# A minibinder at the surface of an LprI-like protein

The target is a lysozyme inhibitor LprI-like N-terminal domain-containing protein from Alphaproteobacteria, possibly one domain of it.

Target sequence: MKELVILSAMLMAAFPATAQDDPEVDCENPVTQMEMTYCAEQDFAEADEQLNAQYKVTRQAMKDWDGDAMDGLGSAADALLASQRAWLAFRDAQCAFYGYQARGGTVEPMLIYGCQAELTRQRTQQLKEQTDLMGGN

Starting binder, 75 residues: EPPRTPKEYFQQVFEGALAQSDDPEIRALAEEGLRIAAPVDGDIDFDDLDGQRALYKLQRIRFKIARVARELAAA

Modelled complex:
């Protein structure tokens, strides 16, 4: 799943690595814009983790669908990879566009993360459905 | 008919959810969304903390409704 783990060029500053579970933030009722953005970012991170897990399952299912046979028409695993790369580019561009309603304001990142989380959950469901359609269970 | 303001947008989403679903969780979420939207003046003020908090809650509720609806459809 290396290609879908955003090579988060975020050098994880391991220290403090750190406020991953800040128990003082109540994401049901955050108080500050910084807390609201943090909670939206965490929601996107959770959605992204679920997509990566589903993509691994889907990729294996497409490899199994392809098997050993090559009929000169390409492979489902390659089509999946191409589809995922195009979808990732779409998600980020669409959510940047969505954030323009608050361009330059303090809510912009919160809106972008929320959009990314939702589109990512939709994609996870699409991959699950395709896996069920084509994959052995 | 398209909404003119963010408040109208969220109201239409939640009223639509109530019109389309008998699921108790979706209905509870939509009713909570309407309660949060009701006191908001016209446009949600993106520079005001109370407006920002309303936007946060409304967006989160909208996406949670969508998630529950997808889970029900997949069952």
């Amino acid at each position: 799943m290396k290609e879908l783990v955003i090579l988060s060029a975020m050098l994880m500053a391991a220290f403090p690595a750190t406020a991953q579970d800040d128990p003082e933030v109540d994401c049901e009722n955050p108080v500050t814009q910084m807390e609201m953005t943090y909670c939206a970012e965490q929601d996107f991170a959770e959605a992204d983790e679920q997509l990566n897990a589903q993509y691994k399952v889907t990729r294996q299912a497409m490899k199994d669908w392809d098997g050993d046979a090559m009929d000169g028409l390409g492979s489902a695993a390659d089509a999946l990879l191409a589809s995922q790369r195009a979808w990732l580019a779409f998600r980020d561009a669409q959510c940047a566009f969505y954030g323009y309603q608050a361009r330059g304001g303090t809510v912009e990142p919160m809106l972008i993360y929320g959009c990314q989380a939702e589109l990512t959950r939709q994609r996870t469901q699409q991959l699950k459905e395709q896996t069920d359609l084509m994959g052995g269970n | 008919e398209p909404p003119r303001t963010p408040k109208e947008y969220f109201q239409q989403v939640f009223e639509g959810a109530l019109a389309q679903s008998d699921d108790p969780e979706i209905r509870a979420l939509a009713e909570e969304g309407l309660r949060i939207a009701a006191p908001v003046d016209g446009d949600i003020d993106f520079d005001d903390l109370d407006g920002q908090r309303a936007l946060y809650k409304l967006q989160r509720i909208r996406f949670k409704i969508a998630r529950v609806a997808r889970e029900l459809a997949a069952a």

The site is mostly helical. Target residues Met36, Val107, Met110 and Leu111 form a hydrophobic patch, bordered by the Cys27–Thr32 loop, by Tyr98 and Gln101, and by charged Glu118 and Arg121. The binder meets it with its third helix and the preceding loop.

All structures and binding effects described here are computed, not measured. Each design alters the working design, meaning the best so far. Substituted residues belong to the binder, and their contact partners to the target.

## 1. Leu55→Asp, Arg60→Lys and Arg67→Lys

In the starting binder, Leu55 rests on Met110 and Leu111, Arg60 forms a salt bridge with Glu28, and Arg67 lies near the like-charged Arg121. The model suggests that these substitutions leave affinity far lower than before. No reliable bound arrangement emerges. Burying aspartate against hydrophobic side chains is a plausible cause, though the lysines may contribute.

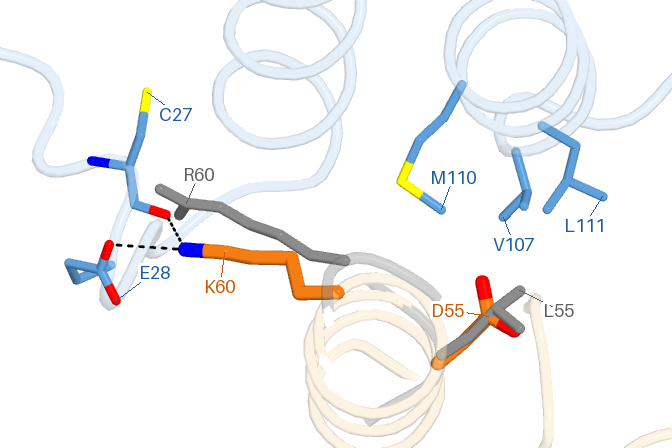
Arg60→Lys and Leu55→Asp, with old side chains gray, new ones orange, and target residues including Glu28, Met110 and Leu111 blue. These views use one predicted model apiece and draw its polar contacts as dashes; the text counts only contacts that most of the models share.

## 2. Phe46→Tyr and Arg62→Trp

Phe46, in the loop, lies against Gln101, Ala102 and Val107; Arg62, in helix 3, hydrogen-bonds to Tyr98. For this variant, we'd expect stronger binding than the working design's. Tyr46 keeps the packing and adds a hydrogen bond to Gln101, while Trp62 packs against Tyr98. Either could supply the gain, and both are carried forward.

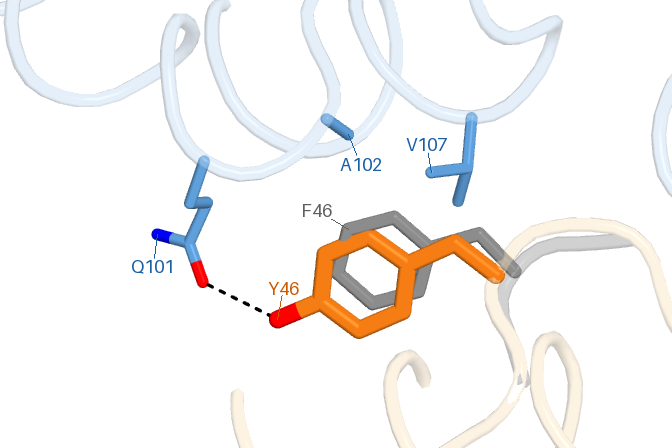
Phe46→Tyr beside target Gln101, Ala102 and Val107, with the old binder laid onto the new pose.

## 3. Tyr56→Trp

Tyr56, in helix 3, sits among Pro30, Met36, Cys39 and Met110 and hydrogen-bonds to the backbone of Cys27. When tryptophan is introduced, predicted binding declines sharply. The binder can no longer be placed with confidence. The larger indole probably fits this niche poorly, and it lacks tyrosine's hydroxyl.

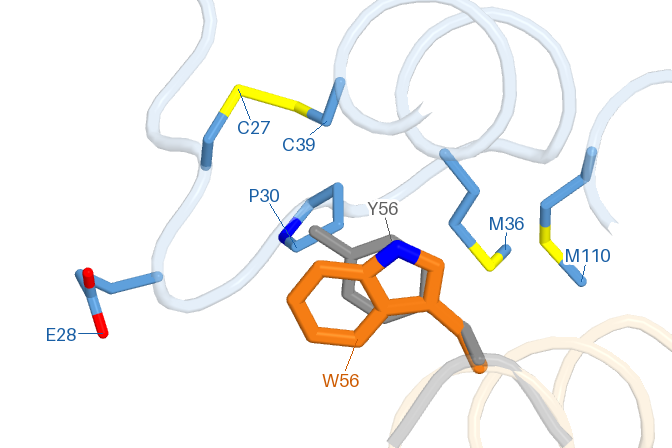
Tyr56→Trp among target Cys27, Pro30, Met36, Cys39 and Met110.

## 4. Tyr46→His

Tyr46 hydrogen-bonds to Gln101 and covers Ala102 and Val107. The model suggests that histidine leaves affinity much lower, with no well-defined complex. A smaller, more polar ring seems a poor match for a surface that accepts phenylalanine and tyrosine.

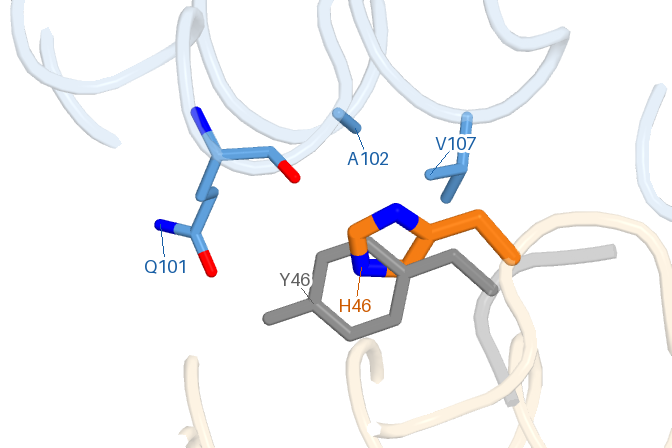
Tyr46→His with target Gln101, Ala102 and Val107.

## 5. Glu32→Arg

Glu32, in helix 2, has no persistent contact with the target. For the arginine variant, we'd expect stronger binding, and it becomes the working design. Arg32 makes no lasting contact either. Reversing the charge may suit the acidic target at longer range, but that is only an inference.

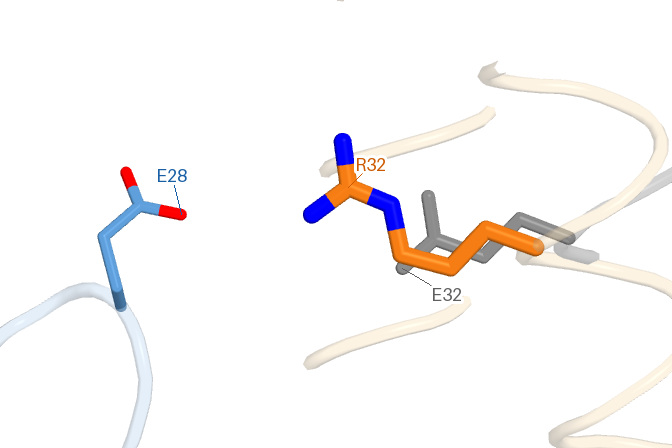
Glu32→Arg with target Glu28.

## 6. Leu49→Phe

Leu49, early in helix 3, grazes Val31, Gln33 and Met36. When phenylalanine takes its place, computed binding falls steeply. The complex becomes uncertain, perhaps because a rigid ring needs more room than this edge of the site offers.

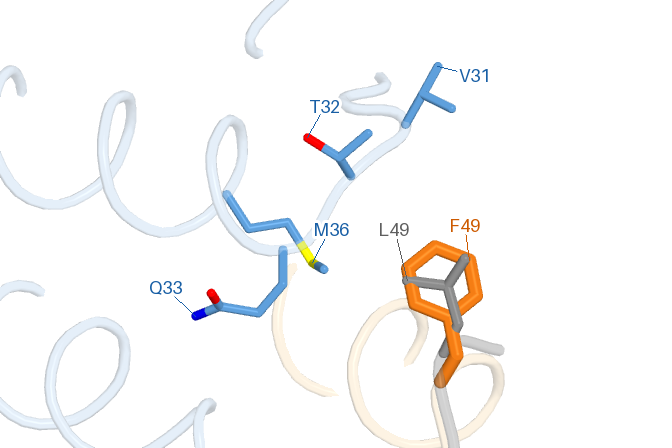
Leu49→Phe laid onto the earlier pose, near target Val31, Thr32, Gln33 and Met36.

## 7. Tyr46→Gln, Gln59→Met and Arg67→Val

Tyr46 bonds to Gln101. In helix 3, Gln59 hydrogen-bonds to Tyr98 and touches Leu111, while Arg67 lies against Arg121. The model suggests that the substitutions leave affinity far lower, and it finds no dependable pose. Losing the ring at 46 or the amide at 59 could be responsible, but the three effects cannot be separated.

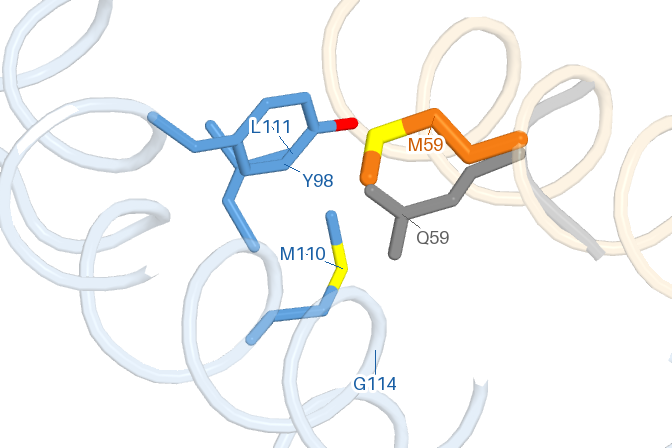
Gln59→Met laid onto the earlier pose, near target Tyr98, Met110, Leu111 and Gly114.

## 8. Tyr9→Phe

Tyr9, in helix 1, has no regular partner on the target. For the phenylalanine variant, we'd expect tighter binding, and the substitution is kept. Phe9 also stays out of the interface, so contacts do not explain why removing the hydroxyl helps.

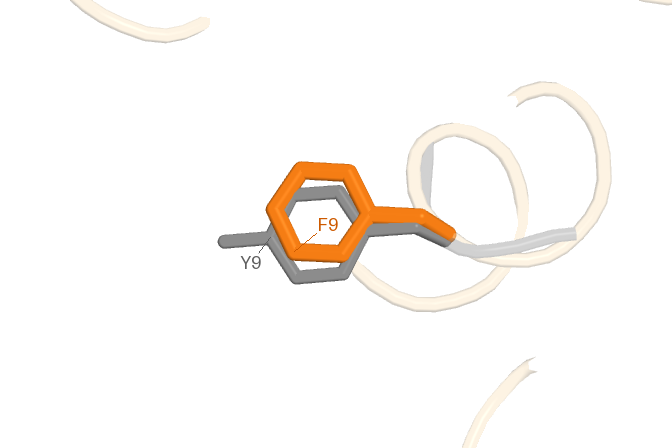
Tyr9→Phe, with no target residue close enough to draw.

## 9. Gln52→Met and Lys57→Arg

In helix 3, Gln52 touches Met36 and hydrogen-bonds to Thr106, and Lys57 bonds to Asn29. When both substitutions enter the working design, predicted binding declines greatly. Met52 spreads over Gln33, Met36, Val107 and Met110, but both hydrogen bonds disappear, Arg57 finds no stable partner, and binder Tyr46 leaves Val107. The added packing apparently cannot repay these losses.

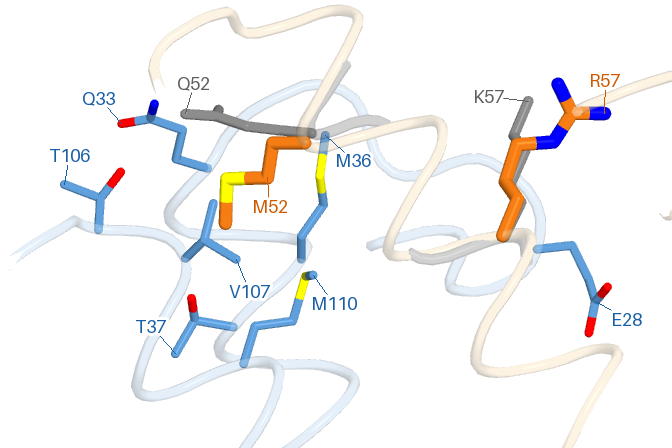
Gln52→Met and Lys57→Arg with target residues including Glu28, Met36, Thr106 and Val107.

## 10. Arg53→Phe, Trp62→Phe and Ala66→Lys

Along helix 3, Arg53 hydrogen-bonds to Asn29 and the Pro30 backbone and leans on Met36, Trp62 meets Tyr98, and Ala66 brushes Glu118. The model suggests that this combination leaves affinity far lower. Phe53 contacts Val31, Thr32 and Met36, and Lys66 reaches Glu118, but Phe62 disengages. Binder Lys57 also loses its Asn29 bond, and Gln59 its Tyr98 packing. A looser hold on both the target loop and Tyr98 is a likely explanation.

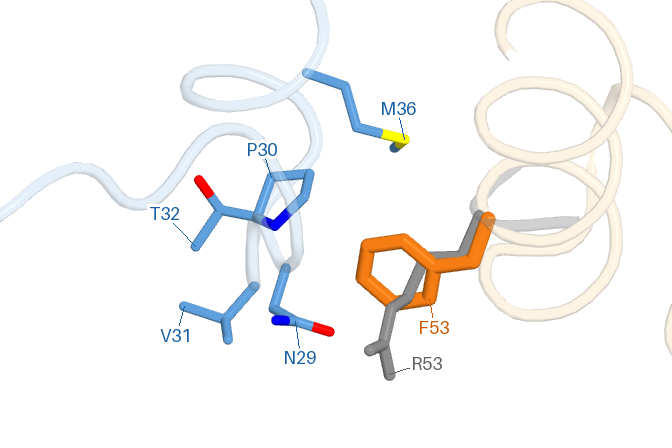
Arg53→Phe beside target Asn29, Pro30, Val31, Thr32 and Met36.

## 11. Gln20→Glu

Gln20, in helix 1, lies outside the interface. For the glutamate variant, we'd expect binding on par with that of the working design, which stays unchanged. Glu20 likewise has no target partner. Binder Gln59 loses its packing against Tyr98, evidently at little cost.

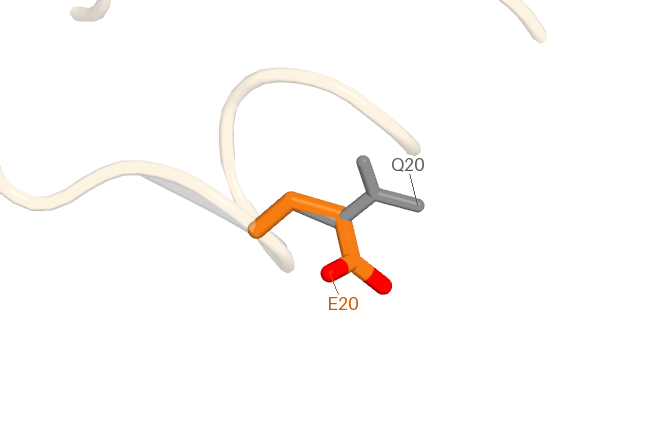
Gln20→Glu, with no target residue within drawing range.

## 12. Tyr46→Leu, Asp50→Glu and Trp62→Lys

Tyr46 engages Gln101, Ala102 and Val107, and Trp62 rests on Tyr98; Asp50, in helix 3, makes no sustained contact. When these substitutions are introduced, modelled binding drops heavily. Leu46 only skims its neighbors, and neither Glu50 nor Lys62 holds the target. Binder Gln52 loses its Thr106 bond and Gln59 its Leu111 contact. Removing both aromatic surfaces may loosen the whole interface.

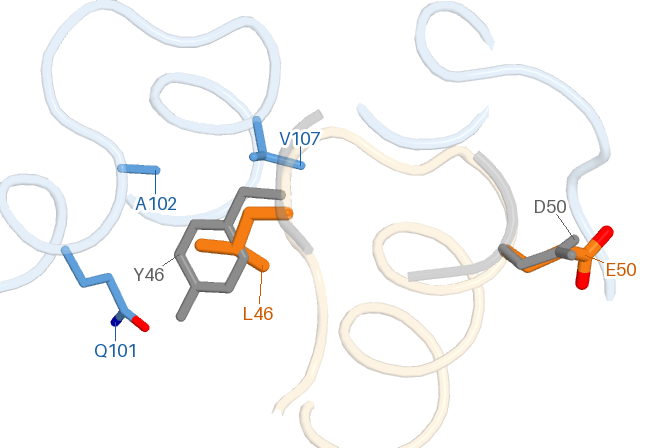
Tyr46→Leu and Asp50→Glu with target Gln101, Ala102 and Val107.

## 13. Tyr46→Ile, Leu55→Phe and Ile61→Leu

Tyr46 spans Gln101, Ala102 and Val107, and Leu55 covers Met110 and Leu111; Ile61, in helix 3, has no consistent target contact. The model suggests that the substitutions leave affinity much lower. Ile46 retains only Ala102, Phe55 only Leu111, and Leu61 remains uninvolved. Binder Gln52, Gln59 and Trp62 lose their contacts with Thr106, Leu111 and Tyr98, respectively. Since all the new residues are hydrophobic, shape seems to matter as well.

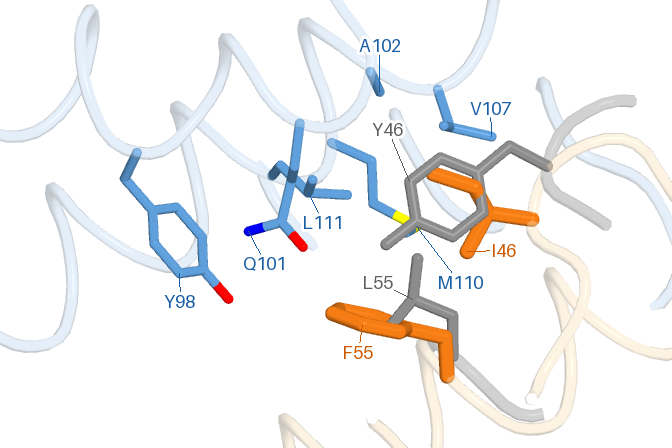
Tyr46→Ile and Leu55→Phe with target residues including Ala102, Val107, Met110 and Leu111.

## 14. Ala38→Asp

Ala38, in helix 2, sits away from the target. For the aspartate variant, we'd expect about the same binding, and it is not adopted. Asp38 gains no partner, consistent with a charge too remote to matter.

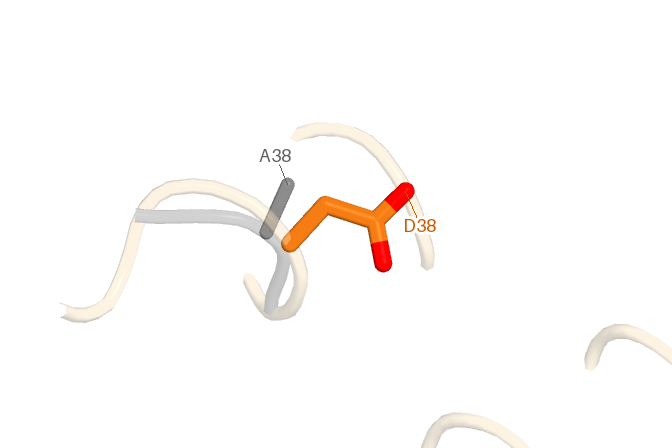
Ala38→Asp, with no target residue near enough to show.

## 15. Leu49→Trp

In the current working design, Leu49 rests against Thr32. When tryptophan is introduced, predicted binding declines sharply. No convincing complex forms in the model. As with phenylalanine, aromatic bulk appears to exceed the available space.

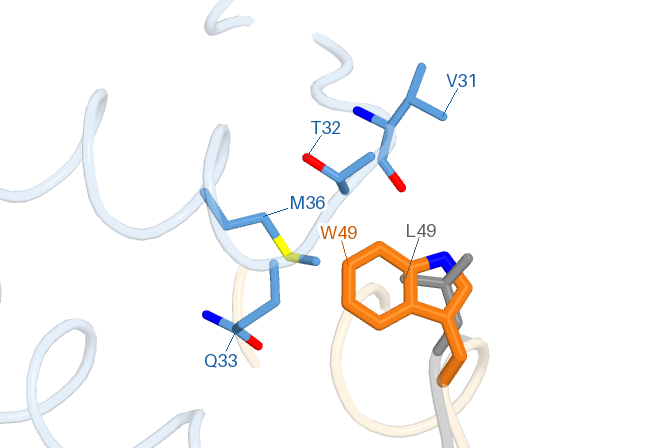
Leu49→Trp laid onto the earlier pose, near target Val31, Thr32, Gln33 and Met36.

## 16. Arg70→Tyr

Arg70, late in helix 3, forms a salt bridge with Glu118 and touches Gln122. The model suggests that tyrosine leaves affinity far lower. Tyr70 instead meets Gln125 and Gln126 and hydrogen-bonds to Glu129, while binder Arg67 pairs with Glu118. The original arginine contacts seem worth more than all these replacements.

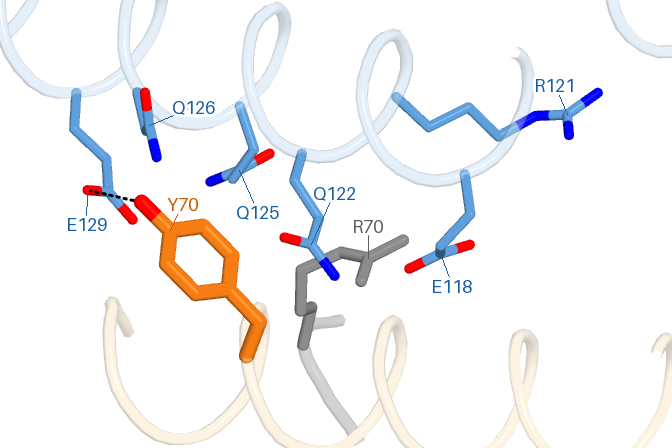
Arg70→Tyr with target Glu118, Gln122, Gln125, Gln126 and Glu129.

## 17. Arg53→Tyr

Arg53 bonds to Asn29 and the Pro30 backbone while lying against Met36. For the tyrosine variant, we'd expect weaker binding than the working design's. Tyr53 touches Pro30 and Met36 but makes neither hydrogen bond. Binder Gln52 also parts from Met36, and Lys57 from Asn29. As in design 10, a ring seems unable to replace arginine's hydrogen-bond donors.

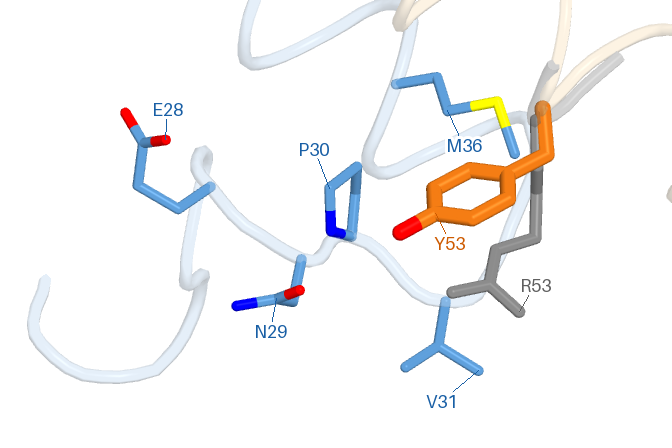
Arg53→Tyr beside target Asn29, Pro30 and Met36.

## 18. Gln12→Arg, Pro39→Gly and Val68→Ile

These residues lie in helices 1, 2 and 3, respectively, and none is in sustained contact with the target. When the substitutions are introduced together, predicted binding improves, and all are kept. The new residues also stay off the interface, so contacts offer no explanation. Charge or the binder's own folding may contribute, but no single substitution can be credited.

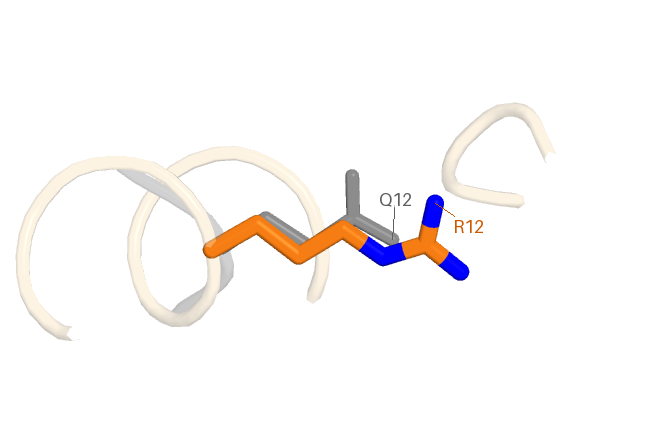
Gln12→Arg, with no target residue close enough to appear.

## The final design and what the target favors

Design 18 is the best overall, predicted to bind far better than the start, with a confidently modelled interface. It carries Tyr9→Phe, Gln12→Arg, Glu32→Arg, Pro39→Gly, Phe46→Tyr, Arg62→Trp and Val68→Ile.

Final sequence: EPPRTPKEFFQRVFEGALAQSDDPEIRALAERGLRIAAGVDGDIDYDDLDGQRALYKLQRIWFKIARIARELAAA

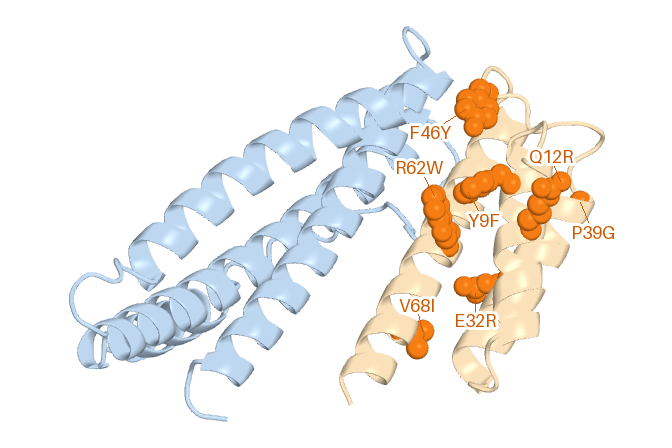
The final complex, with the target pale blue, the binder pale orange, and side chains that differ from the start as orange spheres.

The predictions favor closely fitted packing: binder Tyr56 in the niche by target Pro30 and Met36, Leu55 on Val107, Met110 and Leu111, and Leu49 beside Thr32. Position 46 suits a six-membered aromatic ring, and tyrosine there does best in combination with Trp62 against target Tyr98. Binder Phe63, never varied, covers Gly114, Cys115 and Glu118.

Around this core they favor polar side chains, most clearly Arg53 at the target's Asn29–Pro30 segment and Arg70 at Glu118. Binder Gln52, Lys57, Gln59 and Arg60 add hydrogen bonds or a salt bridge, though none is tested alone. Away from the interface, added positive charge may help.

The predictions argue against larger rings at 49 and 56, histidine at 46 and, less certainly, nonaromatic residues at 46 or a charge at 55. They also disfavor trading the polar anchors at the rim for extra hydrophobic contact.